Mutations in a minibinder against a bacterial nuclear transport factor 2 family protein

The target was a bacterial nuclear transport factor 2 family protein.

Target sequence: MSTQATETIKALYAAFARGDVGAVLAALDPEIEWTEAEGFPYGGTYRGPQAVLEGVFMRLGSEWEGFAAVPEEFVSENDTVVALGAYSGKYKATGKSFRAPFVHVWRLKEGKAAAFCQHTDTLLVQRALEP

Starting binder sequence: MKEKLKEIKKRMIEVIDKYVEVEKENGDEEKLEELEEEGKEILKELFKLKDKADAEDYRNVFLSIVEYGAEKSGRMFNRMLNKLYGLN

Computed backbone of the complex, before any changes:
């Protein structure tokens, strides 16, 4: 059970890495609650795949160069998957690059991601946003 | 409104199917681009209904389109979205 949940989340990161937004959206539960950390530029909670698309994915694509979220380790229990990794990217408006650790908490429901919660070093992120 | 959502879904599935057919046969870039533009316009029609339609009915149509597109051609679907949001 936890192995299947981990593989589902790994596939989601792989789809994100190749820019396959449709595959990412298809993996999200219709009522997913997606929470971005307050200090991240898109801080807040987005409900449903379209809200995540418009509030997070499209803005990442338009405002950053080379934005990547690379998982390095996964820990799981039941339907909860915790992905540990690192962000990297260059904020277009300032031309500044950043690198920050993240912890993503995923909860699955019937084979789809039903919750996502981002934790990251928001000071490092904020430094890239400021001129 | 349910009838408009069903029509939009049908039209989008038809565009996706045609795109896959062109991709497999010869990959004619001009025809693929035309289909991407057509798909983008259909998505714009759908998005205009978001706040007018029943939330569950709208969500089901949106997700059906996304799932079909991802199954048949993620490339096309991503290109349609990029055109819609200006991310070329």

All structures and effects on binding described here were computed rather than measured.

Step 1. The mutation L63Q replaced a leucine in the binder's third helix that rested against target Pro30 and Pro49. It was predicted to be beneficial, and the variant became the incumbent, the best design so far. Gln63 kept the Pro30 contact and hydrogen-bonded to the backbone of target Leu28, suggesting that an amide suited the exposed backbone of this loop. Elsewhere, binder Phe62 reached target Pro49, and binder Asn78 exchanged a hydrogen bond to target Gly19 for one to Asp20.

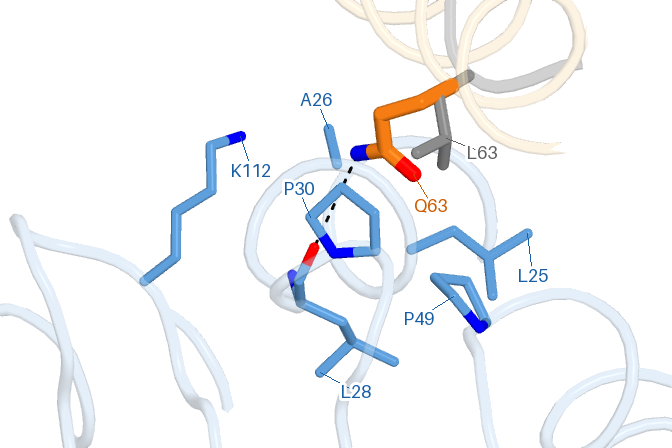
L63Q near target Leu28, Pro30 and Pro49, with the old side chain gray, the new one orange and target residues blue. Throughout, dashed lines are the polar contacts of just the one model drawn; only those that persist from model to model count as bonds in the text.

Step 2. In the binder's fourth helix, N78V removed an amide that hydrogen-bonded to target Asp20 and the backbone of Val21 and Gly22. The change was predicted to be severely damaging. No reliable binding arrangement emerged, probably because valine's branched, nonpolar side chain could not supply those bonds.

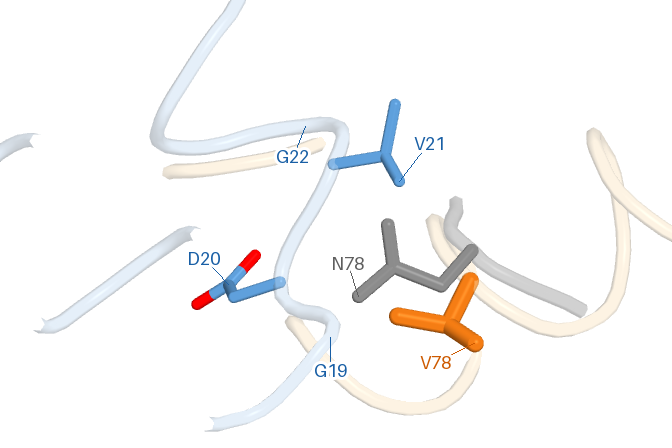
N78V, superimposed on the earlier design's pose, beside target Asp20, Val21 and Gly22.

Step 3. Q63I altered the glutamine that touched target Pro30 and bonded to the Leu28 backbone. A strongly deleterious effect was predicted, and the binder could not be placed with confidence. Because leucine had also lacked that bond, isoleucine's branching close to the helix backbone may have added to the cost.

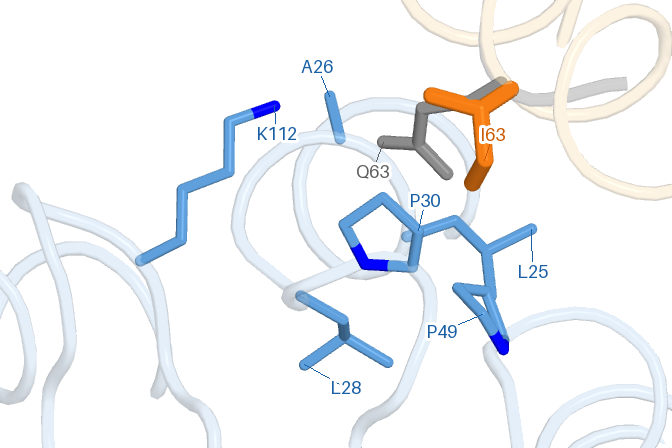
Q63I with target Leu28, Pro30 and Pro49.

Step 4. Arg59, in the binder's third helix, formed a salt bridge with target Glu31. The mutation R59I was predicted to be damaging. Ile59 only grazed target Pro30, so its shorter side chain apparently could not reproduce arginine's fit against this loop.

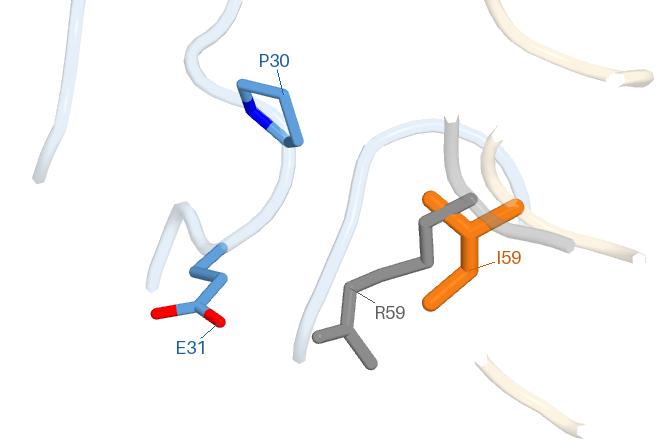
R59I beside target Pro30 and Glu31.

Step 5. V66F enlarged a third-helix residue that lay against Leu25 and Ala26 in a target helix. This was predicted to be deleterious. Phe66 retained only Leu25, while binder Phe77 lost its packing against target Gly22 and binder Asn78 its hydrogen bond to target Asp20. The ring may have wedged the surfaces apart.

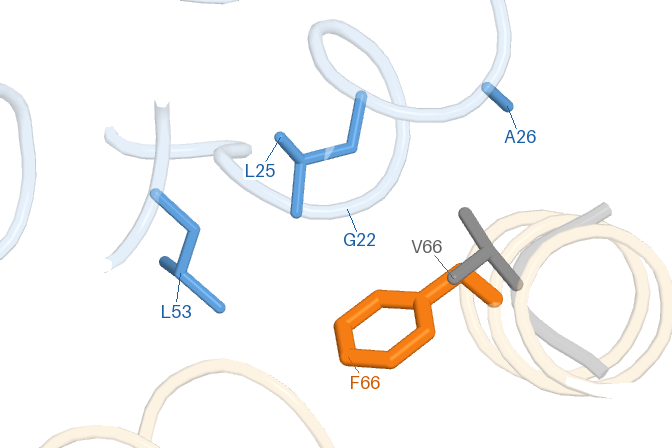
V66F with target Gly22, Leu25, Ala26 and Leu53.

Step 6. N60K changed a third-helix asparagine that had no consistent contact with the target. Predicted to be advantageous, it joined L63Q in the incumbent. Lys60 made no lasting contact either, although binder Arg59 now lay against target Arg47 and binder Leu87 left target Ser62. The contacts did not clearly explain the gain.

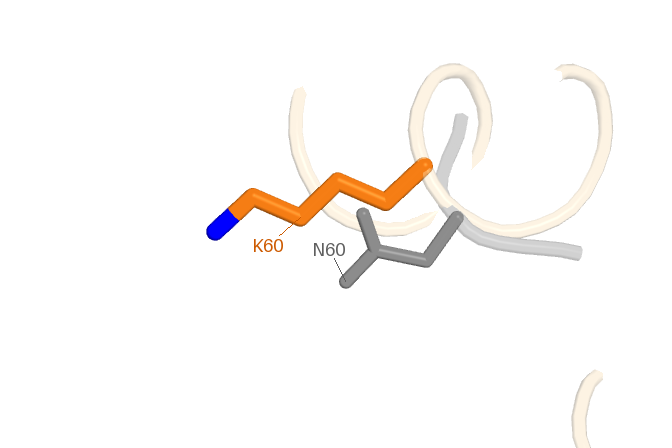
N60K, with no target residue close enough to be drawn.

Step 7. E67F replaced a third-helix glutamate that touched target Ala26 and formed a salt bridge with Lys112. The mutation was predicted to be highly damaging and yielded no dependable model of the complex. A plausible cause was that the rigid aromatic ring was too bulky for this site.

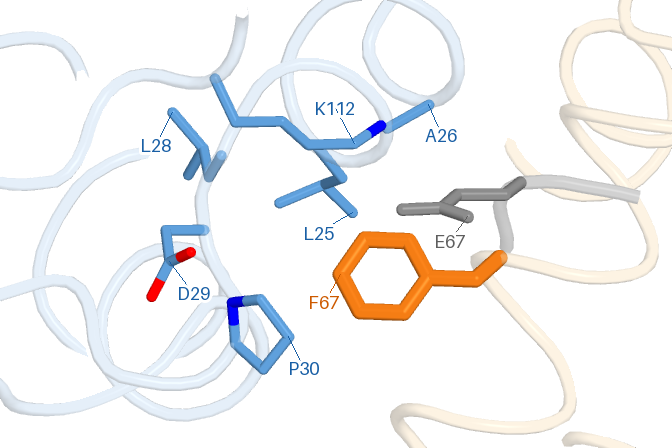
E67F near target Ala26, Leu28 and Lys112.

Step 8. R59Y removed the arginine that paired with target Glu31 and lay against the like-charged Arg47. The predicted effect was deleterious. Tyr59 settled against target Pro30 and Pro49 instead, while binder Gln63 lost its Pro30 contact and binder Lys50 its salt bridge to target Glu54. The ring seemed to gain its packing at the expense of other binder residues.

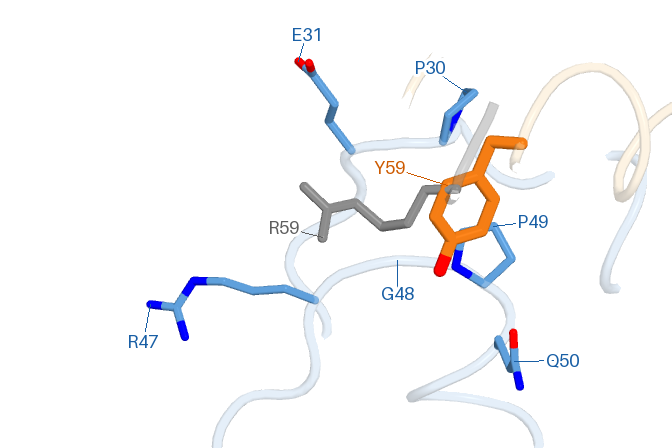
R59Y among target Pro30, Glu31, Arg47 and Pro49.

Step 9. F77L exchanged a fourth-helix phenylalanine that only brushed target Gly22. It was predicted to be strongly beneficial and was carried forward in the incumbent. Leu77 packed against Gly22, perhaps because a smaller aliphatic group fitted better on the backbone that glycine leaves exposed. Binder Asn78 and Leu81 lost their contacts with target Val21, however, and the contacts alone did not account for the size of the gain.

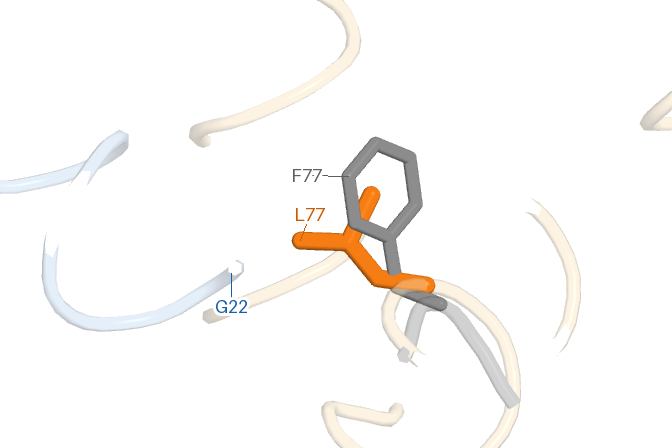
F77L opposite target Gly22.

Step 10. Phe62, in the binder's third helix, covered target Pro49 and Gln50. Shortening it through F62V was predicted to be severely deleterious. The binder's placement became uncertain, probably because valine could not span the surface that the ring had covered.

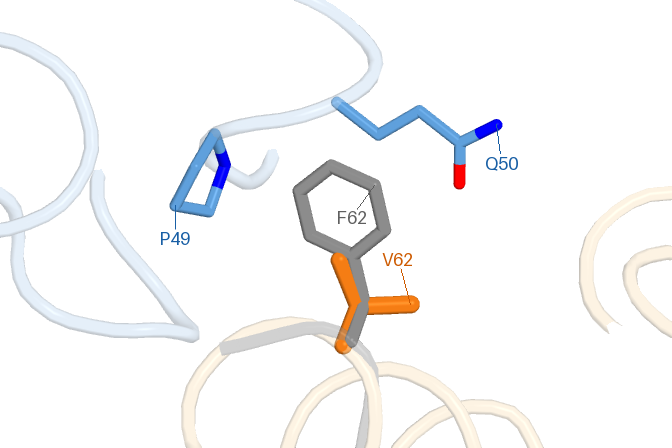
F62V, overlaid on the earlier design's pose, with target Pro49 and Gln50.

Step 11. Y85V removed a fourth-helix tyrosine that lay across target Leu53, Glu54 and Met58 and hydrogen-bonded to Glu54. The mutation was predicted to be very damaging, and no trustworthy bound arrangement was found. Both ring packing and the hydrogen bond may have mattered, but this step did not separate them.

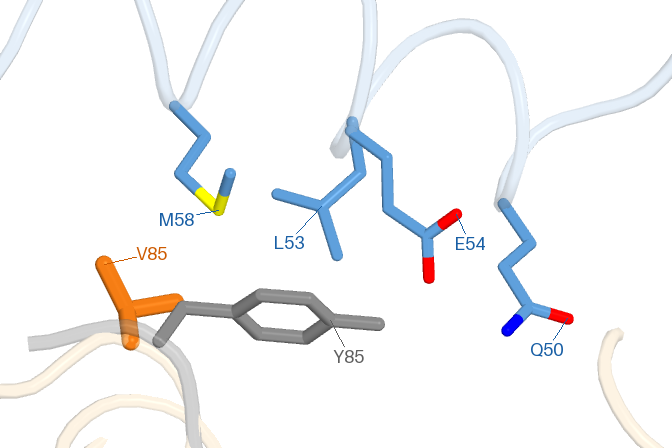
Y85V, placed on the earlier design's pose, near target Leu53, Glu54 and Met58.

Step 12. R59K kept the positive charge of the residue that contacted target Glu31 and Arg47. It was predicted to be strongly deleterious. Lys59 preserved the Glu31 salt bridge but lost Arg47, and binder Gln63 lost a hydrogen bond to the target Leu25 backbone, although binder Asn78 regained its bond to target Val21. Charge alone therefore appeared insufficient, pointing to a role for arginine's flat guanidinium group. Why lysine cost more than isoleucine or tyrosine had in earlier incumbents remained unclear.

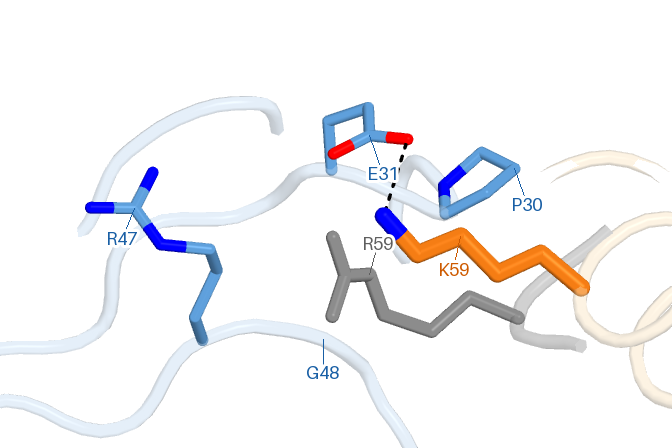
R59K with target Pro30, Glu31 and Arg47.

Step 13. N78W put tryptophan in place of the asparagine bonded to target Asp20 and the Gly22 backbone. A severely damaging effect was predicted. Trp78 reached the hydrophobic target residues Val21, Leu53 and Met58, and binder Gln63 gained a bond to the target Ala26 backbone. Together with N78V, this suggested that nonpolar packing was a poor substitute for asparagine's hydrogen bonds.

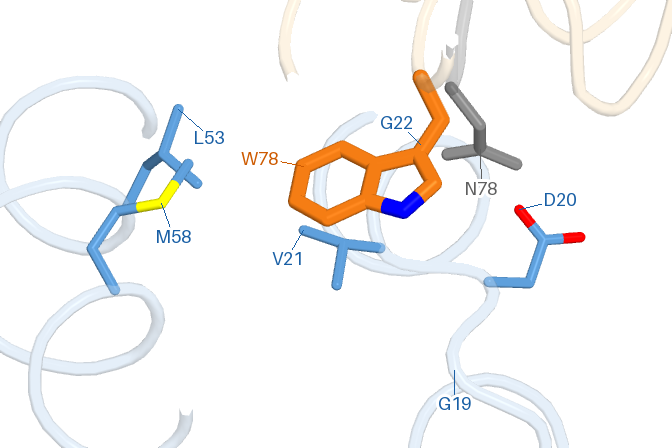
N78W among target Asp20, Val21, Gly22, Leu53 and Met58.

Step 14. E56K reversed the charge of a third-helix glutamate that sat near target Glu31, also negative. The reversal was predicted to be neutral, and the incumbent kept Glu56. Lys56 touched Glu31 without forming a salt bridge, and any repulsion it relieved was presumably minor.

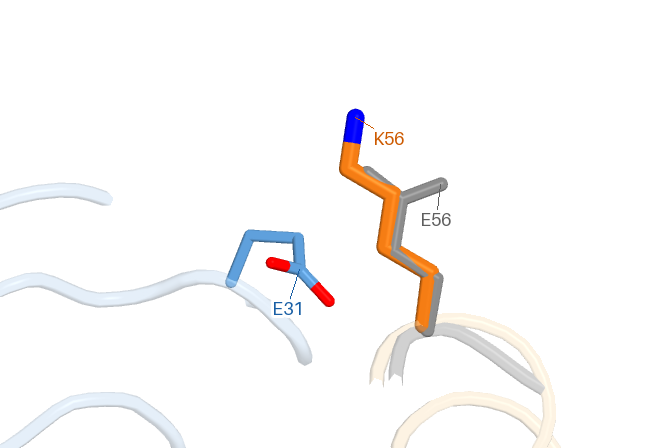
E56K next to target Glu31.

Step 15. R59E placed an acid where arginine had engaged target Glu31 and Arg47. This was predicted to be highly deleterious. Glu59 merely skimmed target Pro30, Gly48, Pro49 and Gln50, and binder Lys50 traded its salt bridge with target Glu54 for contact with Gln50. Repulsion from Glu31 probably compounded the loss of arginine's fit.

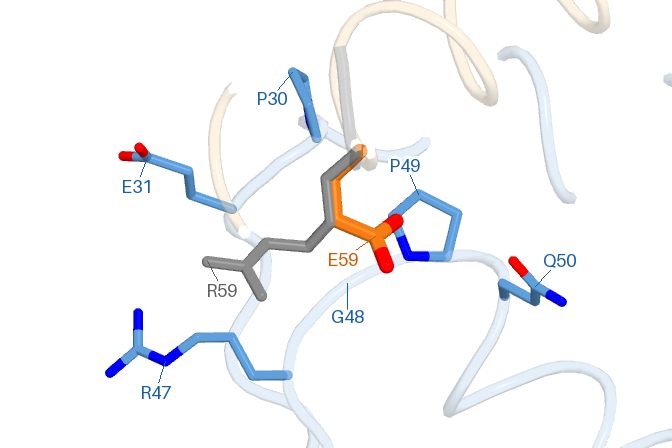
R59E near target Pro30, Glu31, Arg47 and Gln50.

Step 16. E67V replaced the glutamate that rested on target Ala26 and paired with Lys112. It was predicted to be tolerated, with essentially no change, and was not carried forward. Val67 kept the Ala26 contact without the salt bridge. That bridge thus seemed dispensable, which supported bulk as the problem with E67F.

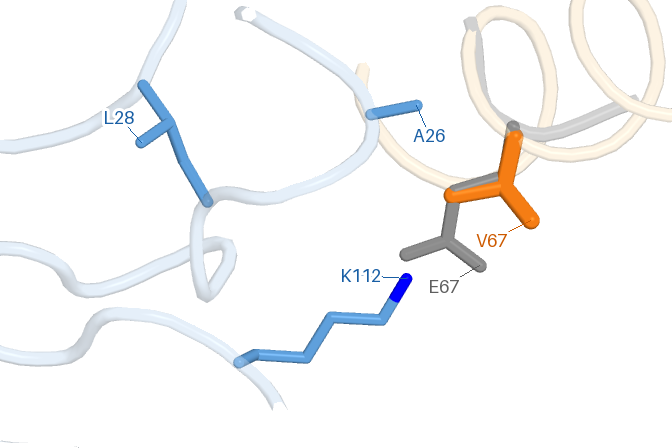
E67V beside target Ala26, Leu28 and Lys112.

The best design overall was the incumbent from step 9, carrying N60K, L63Q and F77L. Together these mutations were predicted to be strongly advantageous relative to the start, and the interface was modelled with confidence.

Final binder sequence: MKEKLKEIKKRMIEVIDKYVEVEKENGDEEKLEELEEEGKEILKELFKLKDKADAEDYRKVFQSIVEYGAEKSGRMLNRMLNKLYGLN

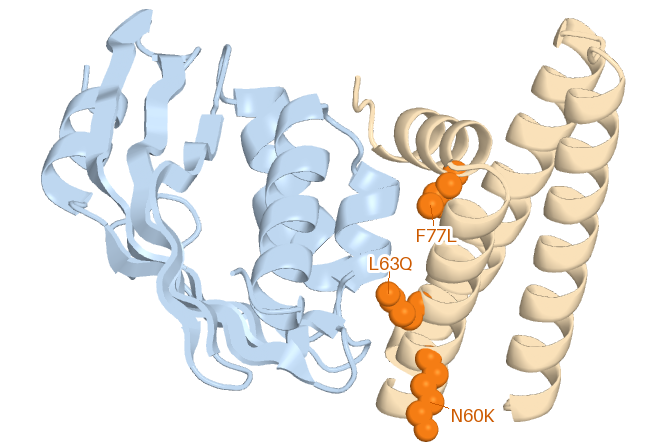
The whole final complex, with the target pale blue, the binder pale orange and side chains that differ from the start as orange spheres.

For this target, the predictions favored an interface carried by the binder's third and fourth helices. On the third, they favored arginine at 59 against target Glu31 and Arg47, an aromatic ring at 62 over target Pro49 and Gln50, and glutamine at 63 bonding to the target backbone at Leu25 and Leu28. Compact valine suited position 66, while 67 accepted glutamate or valine. On the fourth helix, they favored leucine at 77 against target Gly22, asparagine at 78 bonding to target Asp20 and Gly22, and tyrosine at 85 across target Leu53, Glu54 and Met58. Lysine at 60 was preferred without a clear structural reason, and the sign of the charge at 56 mattered little. The predictions disfavored phenylalanine at 66, 67 or 77, isoleucine at 63, shrinking the rings at 62 or 85 to valine, hydrophobic residues at 78, and every tested replacement of binder Arg59, including lysine.